Target, a Bacteroidota fumarate and nitrate reduction regulatory protein (possibly one domain of it): MAFDHVENADCAHCAKRFTNVFCNAQYDIMEEVNTEKICSSYKKGELIFKEGSRPHGVYCVNYGKIKLSKMGDDGKEQIIRLVKAGDPLGYRALLSGDGYSSSAMAIEDSGVCFIPKELFLGILQKDSILSLEMMKLLSDD

Starting binder, an 85-residue miniprotein: SFVTKLKEYLDEKFDYFTLLPRILSPRKLIVYIVYDDEKGNVRKLKVEIVLKKDGKFDVSYDKKNKDKVSKKIIEEIKKFLKEQQ

Predicted starting complex, target first:
Amino acid sequence: MAFDHVENADCAHCAKRFTNVFCNAQYDIMEEVNTEKICSSYKKGELIFKEGSRPHGVYCVNYGKIKLSKMGDDGKEQIIRLVKAGDPLGYRALLSGDGYSSSAMAIEDSGVCFIPKELFLGILQKDSILSLEMMKLLSDD
Amino acid sequence: SFVTKLKEYLDEKFDYFTLLPRILSPRKLIVYIVYDDEKGNVRKLKVEIVLKKDGKFDVSYDKKNKDKVSKKIIEEIKKFLKEQQ
């Protein structure tokens, strides 16, 4: 028996989404993200998180594609959104304090990096432009 | 997959956790488990799982976590691994 070997996720696309506005004063933020982030690989069909579960952080898609879906009353899956490389994942539930309103599943082999809640909230407090971007994402929902 | 089975096993034993797998090689898996301890504090547990050539697993973990929840998580991971051998 052997574990499936999957290429380590690279947070380059996540960094572009969260660091487009970073300057030299944000080296400490990037160093902390690189130290504390946890990047995982998911095969097609594997869950990143399940509807109803409690969030402990936010995810950034490094490569691949993720679907967000809910199970409808008729037992049929309702796809809410497709999430691609560079996009954040799971931020609404984390910020609202509720459980996930949908499940996240890889629809192709994907790399996804996890950023713990305390780190993510600290970044938002230090980076007002990123905070505005998160507010825009929440308002568009 | 092995990680999916481990996640399902732990879901039956624990209410709230986030499992973050990192497969480093065909024989080396790191899982990070983010959980709430018995006092409600958020903790992170790092578990390294190595599959040996004889089919047995070596388990090592960060012993900084002193809470009861982490101790039980480690216990259940060891039970799961024995069932896989």

The site combines the target's N-terminal loop, including Met1 and Phe3, with strand residues Ile38 to Tyr42, Tyr59 and Phe114, and loop residues between Gly45 and His56. Every structure and effect reported here is a computed prediction, not a measurement. Each step edits the binder and is compared with the working design, the best one so far.

Step 1 is Ser25→Gln/Lys28→Trp/Ile49→Leu. Ser25 and Lys28 graze target Phe3, Ser25 also brushes His5, and Ile49 packs against Phe3. Predicted affinity falls sharply, and the variant has no reliable placement on the target. All three edits border one aromatic ring, so its surroundings may be sensitive to shape, but no single edit can be blamed.

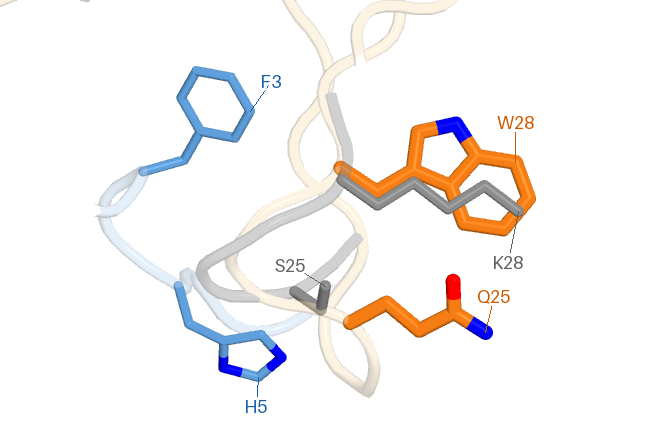
Ser25→Gln and Lys28→Trp, overlaid on the earlier pose near target Phe3 and His5, with old side chains gray, new ones orange and target residues blue. Throughout, dashed lines are the polar contacts of just the one model drawn; the text goes by what most predictions agree on, which may be fewer bonds.

Step 2 is Phe2→Leu/Leu20→Val/Leu29→Met. Phe2 and Leu29 rest against target Phe3, while Leu20, on the first strand, lies on target Ile38 and Phe114. The modelled interaction gets much weaker, with no dependable pose. The replacements are all hydrophobic, which suggests that reach and shape matter as well as greasiness.

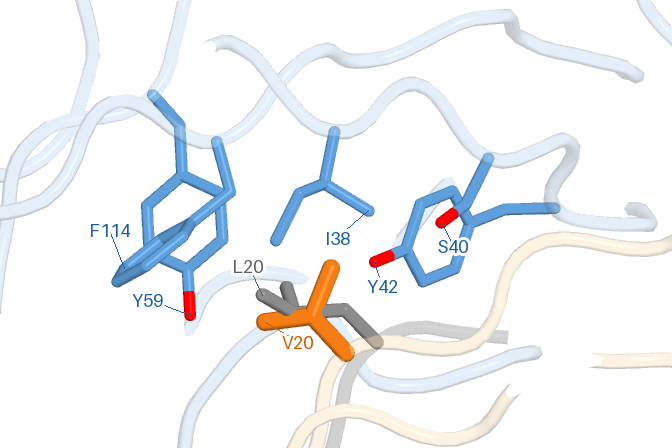
Leu20→Val with target Ile38, Ser40, Tyr42, Tyr59 and Phe114.

Step 3 is Arg22→Gln/Lys44→Gln. Arg22 only skims target Cys39, and Lys44 skims Glu36 and Ile38. Predicted binding is improved, and this becomes the working design. Gln22 hydrogen-bonds to the backbone of target Cys39, Gln44 stays marginal, and binder Val42 now packs on target His56. An amide is a good partner for exposed backbone and may explain the gain, though the edits are not separated.

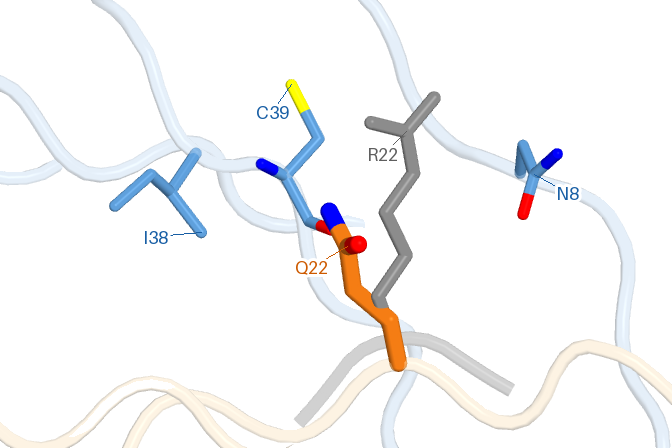
Arg22→Gln with target Asn8, Ile38 and Cys39.

Step 4 is Ile23→Val/Arg27→Glu/Tyr35→His. Ile23 packs against target Phe3 and His5, Arg27 brushes Phe3, and Tyr35 brushes His56. Predicted binding is essentially unchanged, so the edits are not kept. Val23 retains the packing, reaches target Asp4 and makes a backbone hydrogen bond to His5, while the other two remain peripheral. A smaller branched side chain seems adequate at 23.

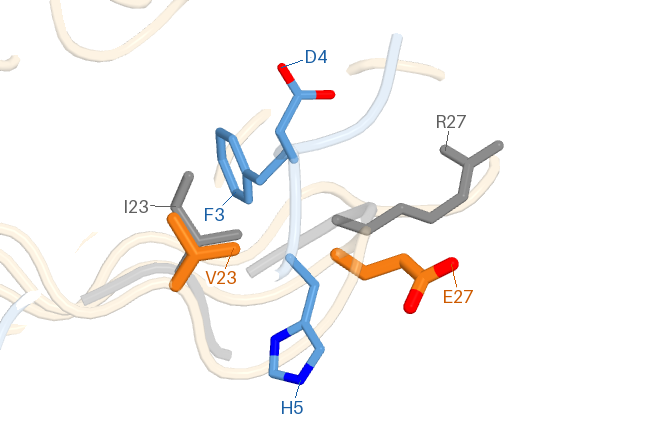
Ile23→Val and Arg27→Glu with target Phe3, Asp4 and His5.

Step 5 is Phe2→Tyr/Leu20→Gln/Leu24→Glu. Phe2 sits on target Phe3 and Leu20 on Ile38 and Phe114, while Leu24 has no consistent partner. Predicted affinity drops steeply, and no convincing complex forms. Each edit adds polarity, and an amide on the hydrophobic patch beneath position 20 is one plausible cost.

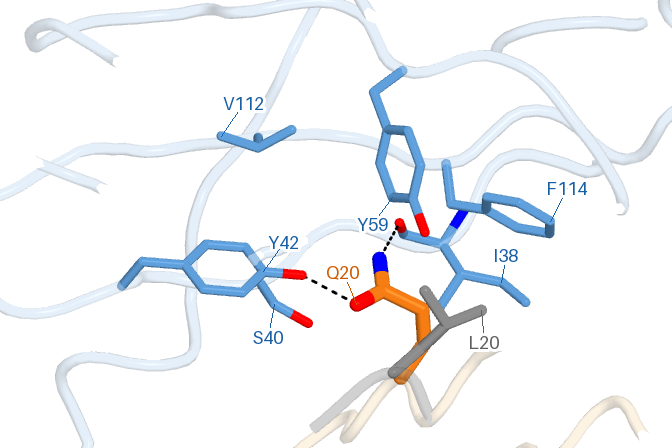
Leu20→Gln with target Ile38, Ser40, Tyr42, Tyr59, Val112 and Phe114.

Step 6 is Thr18→His/Gln22→Tyr/Ile23→Arg. Thr18 packs on and hydrogen-bonds to target His56, Gln22 bonds to the Cys39 backbone, and Ile23 lies on Phe3 and His5. Predicted binding is greatly reduced. Yet His18 makes hydrogen bonds to target Arg54, His56 and Tyr59, Tyr22 packs on Asn8, and Arg23 forms a salt bridge with Glu46. These apparently cannot replace the Cys39 bond and the packing at 23, so a busier interface need not be a better one.

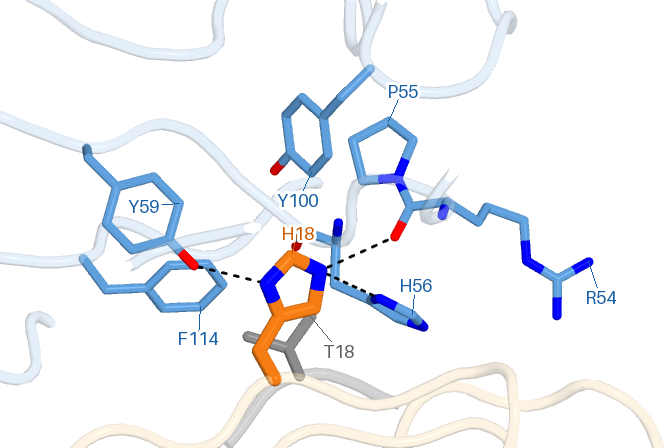
Thr18→His with target Arg54, Pro55, His56, Tyr59, Tyr100 and Phe114.

Step 7 is Thr4→Val/Pro21→Lys/Ile23→Lys. Thr4 grazes target Glu46, Pro21 packs on Ser40 and bonds to it through its own backbone, and Ile23 covers Phe3 and His5. The modelled interaction is far weaker. Lys21 keeps the backbone bond and pairs with target Glu46, but binder Ser1 loses its bond to that glutamate, and Lys23 hardly reaches Phe3. Again, trading packing for charge seems a poor exchange.

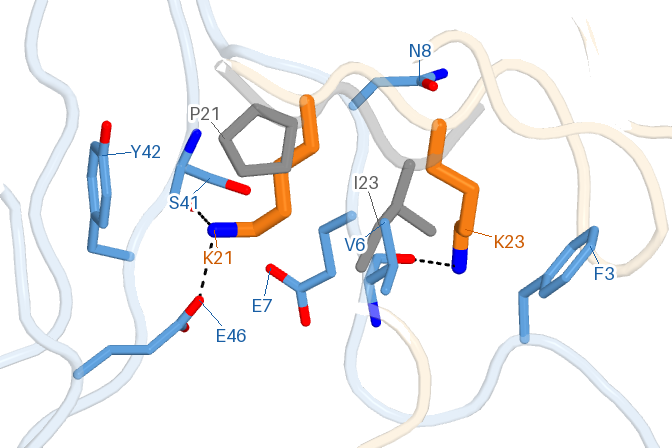
Pro21→Lys and Ile23→Lys with target Phe3, Val6, Glu7, Asn8, Ser41, Tyr42 and Glu46.

Step 8 is Thr18→Tyr/Ile23→Ser/Ile49→Phe. Thr18 engages target His56, Ile23 packs on Phe3 and His5, and Ile49 now only brushes Phe3. Predicted affinity falls a long way, leaving the binder without a settled position. A ring may be too bulky at 18, and serine offers little hydrophobic surface at 23, but their shares are unknown.

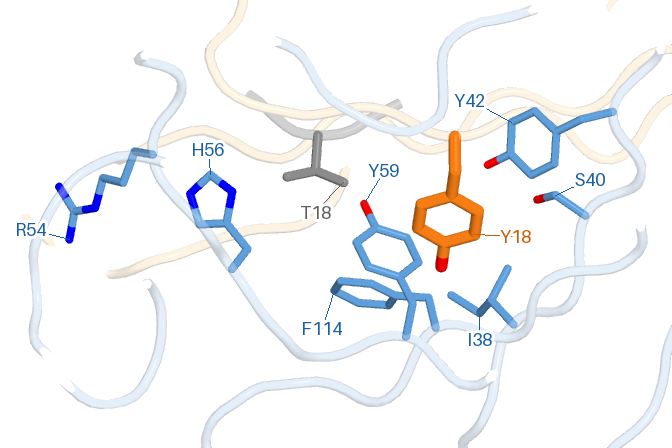
Thr18→Tyr, overlaid on the earlier pose, with target Ile38, Ser40, Tyr42, Arg54, His56, Tyr59 and Phe114.

Step 9 is Leu20→Ser/Tyr35→His. Leu20 covers target Ile38 and Phe114, and Tyr35 lies at the edge of His56. Predicted binding is severely reduced, with no trustworthy pose. Since His35 is tolerated in step 4, Ser20 is the likely cause: a small hydroxyl side chain would leave the hydrophobic patch unfilled.

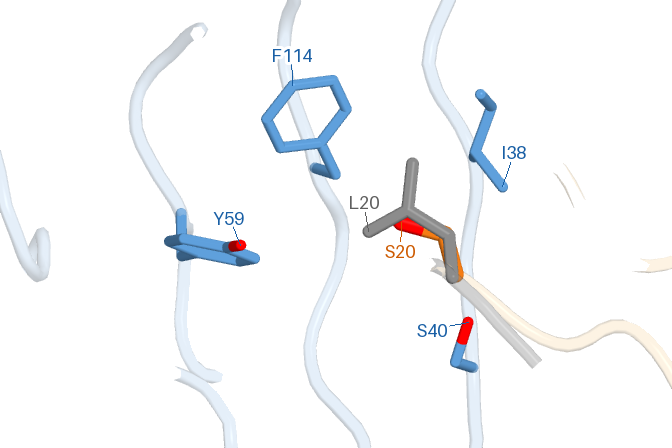
Leu20→Ser with target Ile38, Ser40, Tyr59 and Phe114.

Step 10 is Lys7→His/Tyr16→Asp/Leu24→Gln. Tyr16, in a loop, packs against target Arg54, while Lys7 and Leu24 have no lasting contact in the working design. Predicted affinity rises, and all three edits are carried forward. His7 packs on target Leu47, Asp16 stays against Arg54 and bonds to its backbone, and Gln24 remains free. An acid beside an arginine and a new helix contact could both contribute.

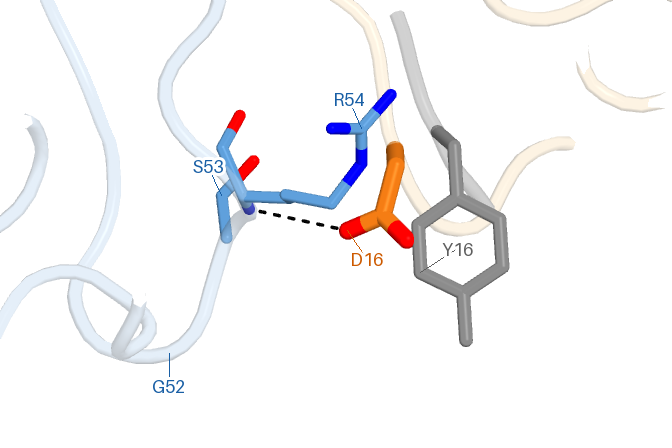
Tyr16→Asp with target Gly52, Ser53 and Arg54.

Step 11 is Lys5→Ala/Phe17→Ile/Lys71→Leu. Both lysines are helix residues without steady target contacts, and Phe17 skims target Ser53 and His56. The modelled interaction gets stronger, making this the working design. The new side chains add no contacts themselves. Elsewhere, binder Asp16 gains a salt bridge with target Arg54, Thr4 bonds to the Leu47 backbone, and Thr18 recovers packing on His56 that it lost in step 10. The effect is probably indirect, perhaps through how the loop and helix sit.

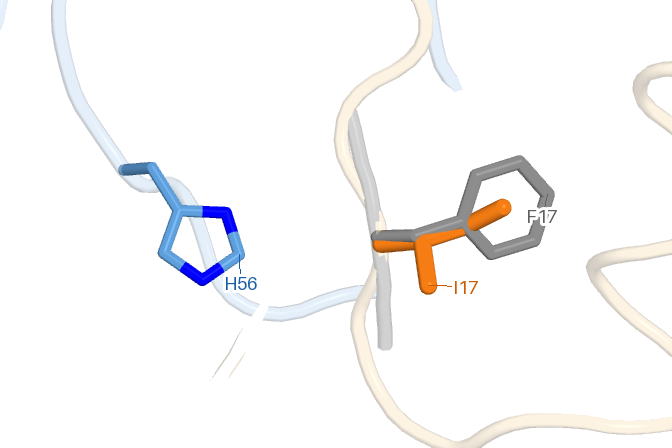
Phe17→Ile beside target His56.

Step 12 is Leu29→Met/Val34→Ile/Gln44→Lys. Leu29 packs on target Phe3, Val34 on His56 and Phe114, and Gln44 grazes Ile38. Predicted affinity holds about level, and the working design stands. Met29 and Ile34 keep the same partners, and Lys44 is marginal. This suggests that Met29 is not the main problem in step 2, and that Gln22 matters more than Gln44 in step 3.

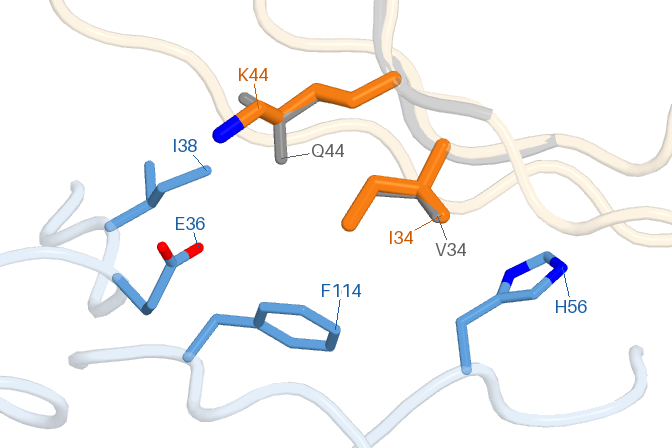
Val34→Ile and Gln44→Lys with target Glu36, Ile38, His56 and Phe114.

Step 13 is Phe2→Met/Ile17→Phe/Tyr35→Glu. Phe2 rests on target Phe3, while Ile17 and Tyr35 lightly touch His56, Ile17 also Ser53. Predicted binding is much reduced. Met2 still packs on Phe3, but binder Asp16 loses its salt bridge and hydrogen bond with target Arg54, and Thr18 its packing on His56. This partly reverses the contact changes of step 11, hinting that Ile17 helps position the loop, although the other edits may share the cost.

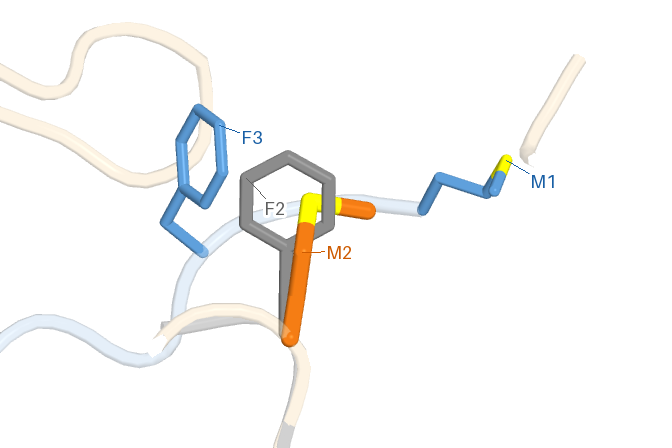
Phe2→Met with target Met1 and Phe3.

Step 14 is Phe2→Gly/Pro21→Ser/Val42→Ala. The old side chains pack on target Phe3, on Ser40 and Tyr42, and on His56, respectively. Predicted affinity falls, though less steeply than in step 13. All that packing disappears, Ser21 keeps only the backbone bond to target Ser40, and the first helix loses hold of target Leu47. Lost surface is a likely reason, but the contacts do not explain why so much trimming costs less than some milder changes.

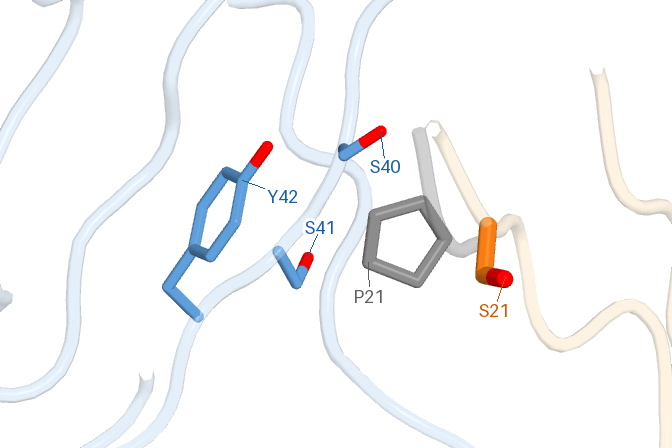
Pro21→Ser with target Ser40, Ser41 and Tyr42.

Step 15 is Phe2→Ser/Leu20→Ala/Lys28→Gln. Phe2 packs on target Phe3 and Lys28 brushes it, while Leu20 spans Ile38, Tyr59 and Phe114. The modelled interaction weakens greatly. Ser2 and Gln28 make no steady contact, binder Phe57 also leaves target Phe3, and Ala20 reaches only Ile38. Both hydrophobic regions are thinned at once, which probably accounts for the loss.

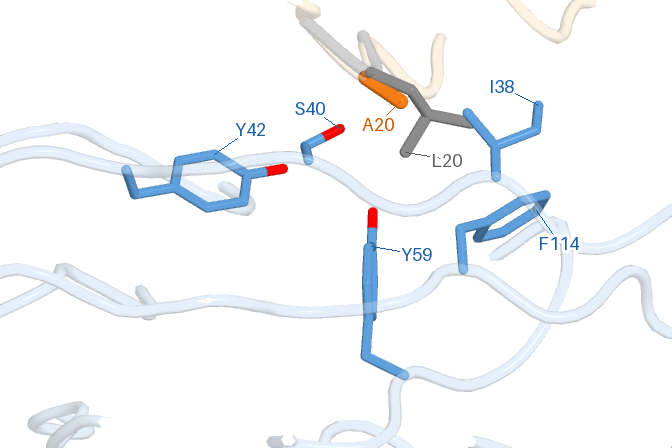
Leu20→Ala with target Ile38, Ser40, Tyr42, Tyr59 and Phe114.

Step 16 is Leu20→Met/Pro21→Phe. Leu20 lies across target Ile38, Tyr59 and Phe114, and Pro21 against Ser40 and Tyr42. Predicted affinity falls heavily. Met20 misses Tyr59, Phe21 keeps the backbone bond but not the packing, and binder Ser1 and Thr4 lose contacts with target Glu46 and Leu47. This stretch of strand seems to need an exact fit that longer hydrophobic side chains do not supply.

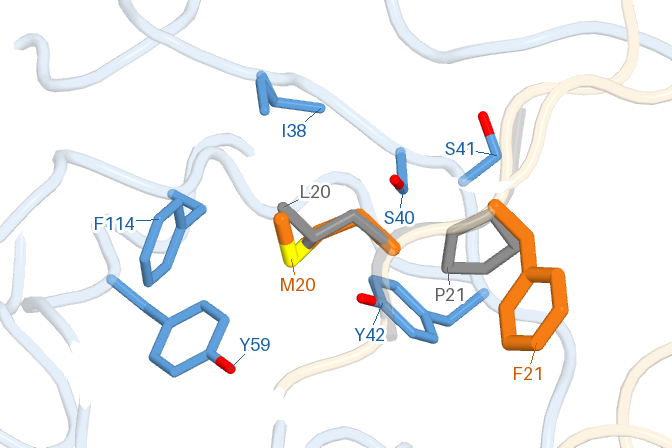
Leu20→Met and Pro21→Phe with target Ile38, Ser40, Ser41, Tyr42, Tyr59 and Phe114.

Step 17 is Leu19→Val/Tyr32→Phe. Leu19 grazes target Tyr42, and Tyr32 packs on Ile38. Predicted binding is about the same, and neither edit is adopted. Val19 stays peripheral and Phe32 keeps the Ile38 contact, so the tyrosine hydroxyl appears dispensable.

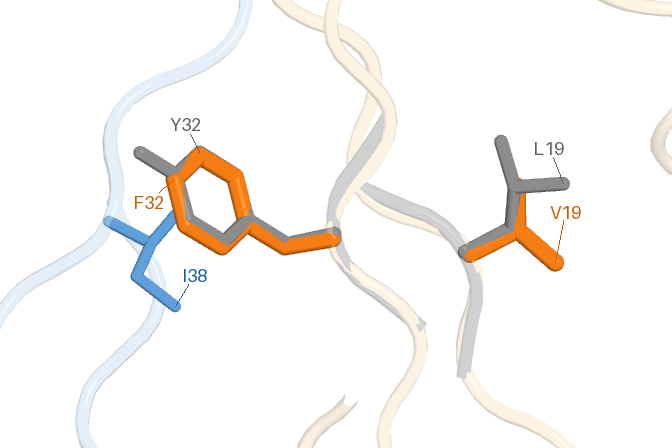
Tyr32→Phe and Leu19→Val, with target Ile38.

Step 18 is His7→Tyr/Ile23→Val/Val42→Ile. His7 packs on target Leu47, Ile23 on Phe3, Asp4 and His5, and Val42 on His56. The modelled interaction shows no clear change, so the working design stays. Tyr7 extends to target Phe49 and Lys50, binder Asp11 gains a salt bridge with Lys50, and Val23 and Ile42 preserve their packing. The contacts do not explain why these additions bring no benefit.

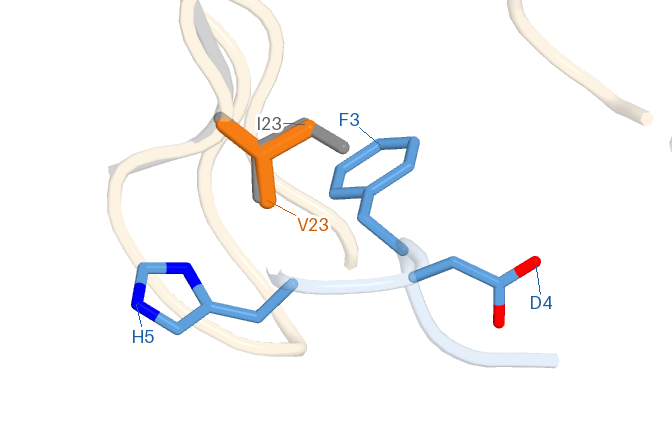
Ile23→Val with target Phe3, Asp4 and His5.

The best design overall comes from step 11 and carries Lys5→Ala/Lys7→His/Tyr16→Asp/Phe17→Ile/Arg22→Gln/Leu24→Gln/Lys44→Gln/Lys71→Leu. Its predicted binding is far better than that of the starting binder, and its interface is modelled with confidence.

Final binder: SFVTALHEYLDEKFDDITLLPQIQSPRKLIVYIVYDDEKGNVRQLKVEIVLKKDGKFDVSYDKKNKDKVSLKIIEEIKKFLKEQQ

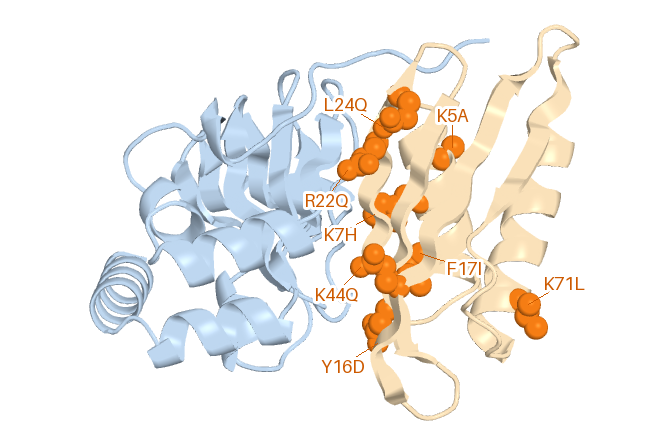
The whole final complex, target pale blue and binder pale orange, with side chains that differ from the start as orange spheres.

The predictions favor a closely fitted first strand. Binder position 20 is best served by leucine over target Ile38, Tyr59 and Phe114, since every variant with a smaller, polar or longer replacement does much worse. Around it they favor compact Thr18 against target His56, Pro21 against Ser40 and Tyr42, and a glutamine at 22 to bond with the Cys39 backbone. Position 23 suits isoleucine or valine against the target's N-terminal loop, where binder Phe2 and Leu29 also pack on target Phe3. Every variant lacking Phe2 loses ground, though always alongside other edits.

At the edges, the predictions favor Asp16 beside target Arg54, with isoleucine next to it at 17, and a ring at 7 on target Leu47. Similar hydrophobic side chains are tolerated at binder positions 29, 32, 34 and 42. The changes to avoid are rings at 18, replacing Pro21, polar or charged side chains at 23, and giving up fitted packing in exchange for extra hydrogen bonds or salt bridges.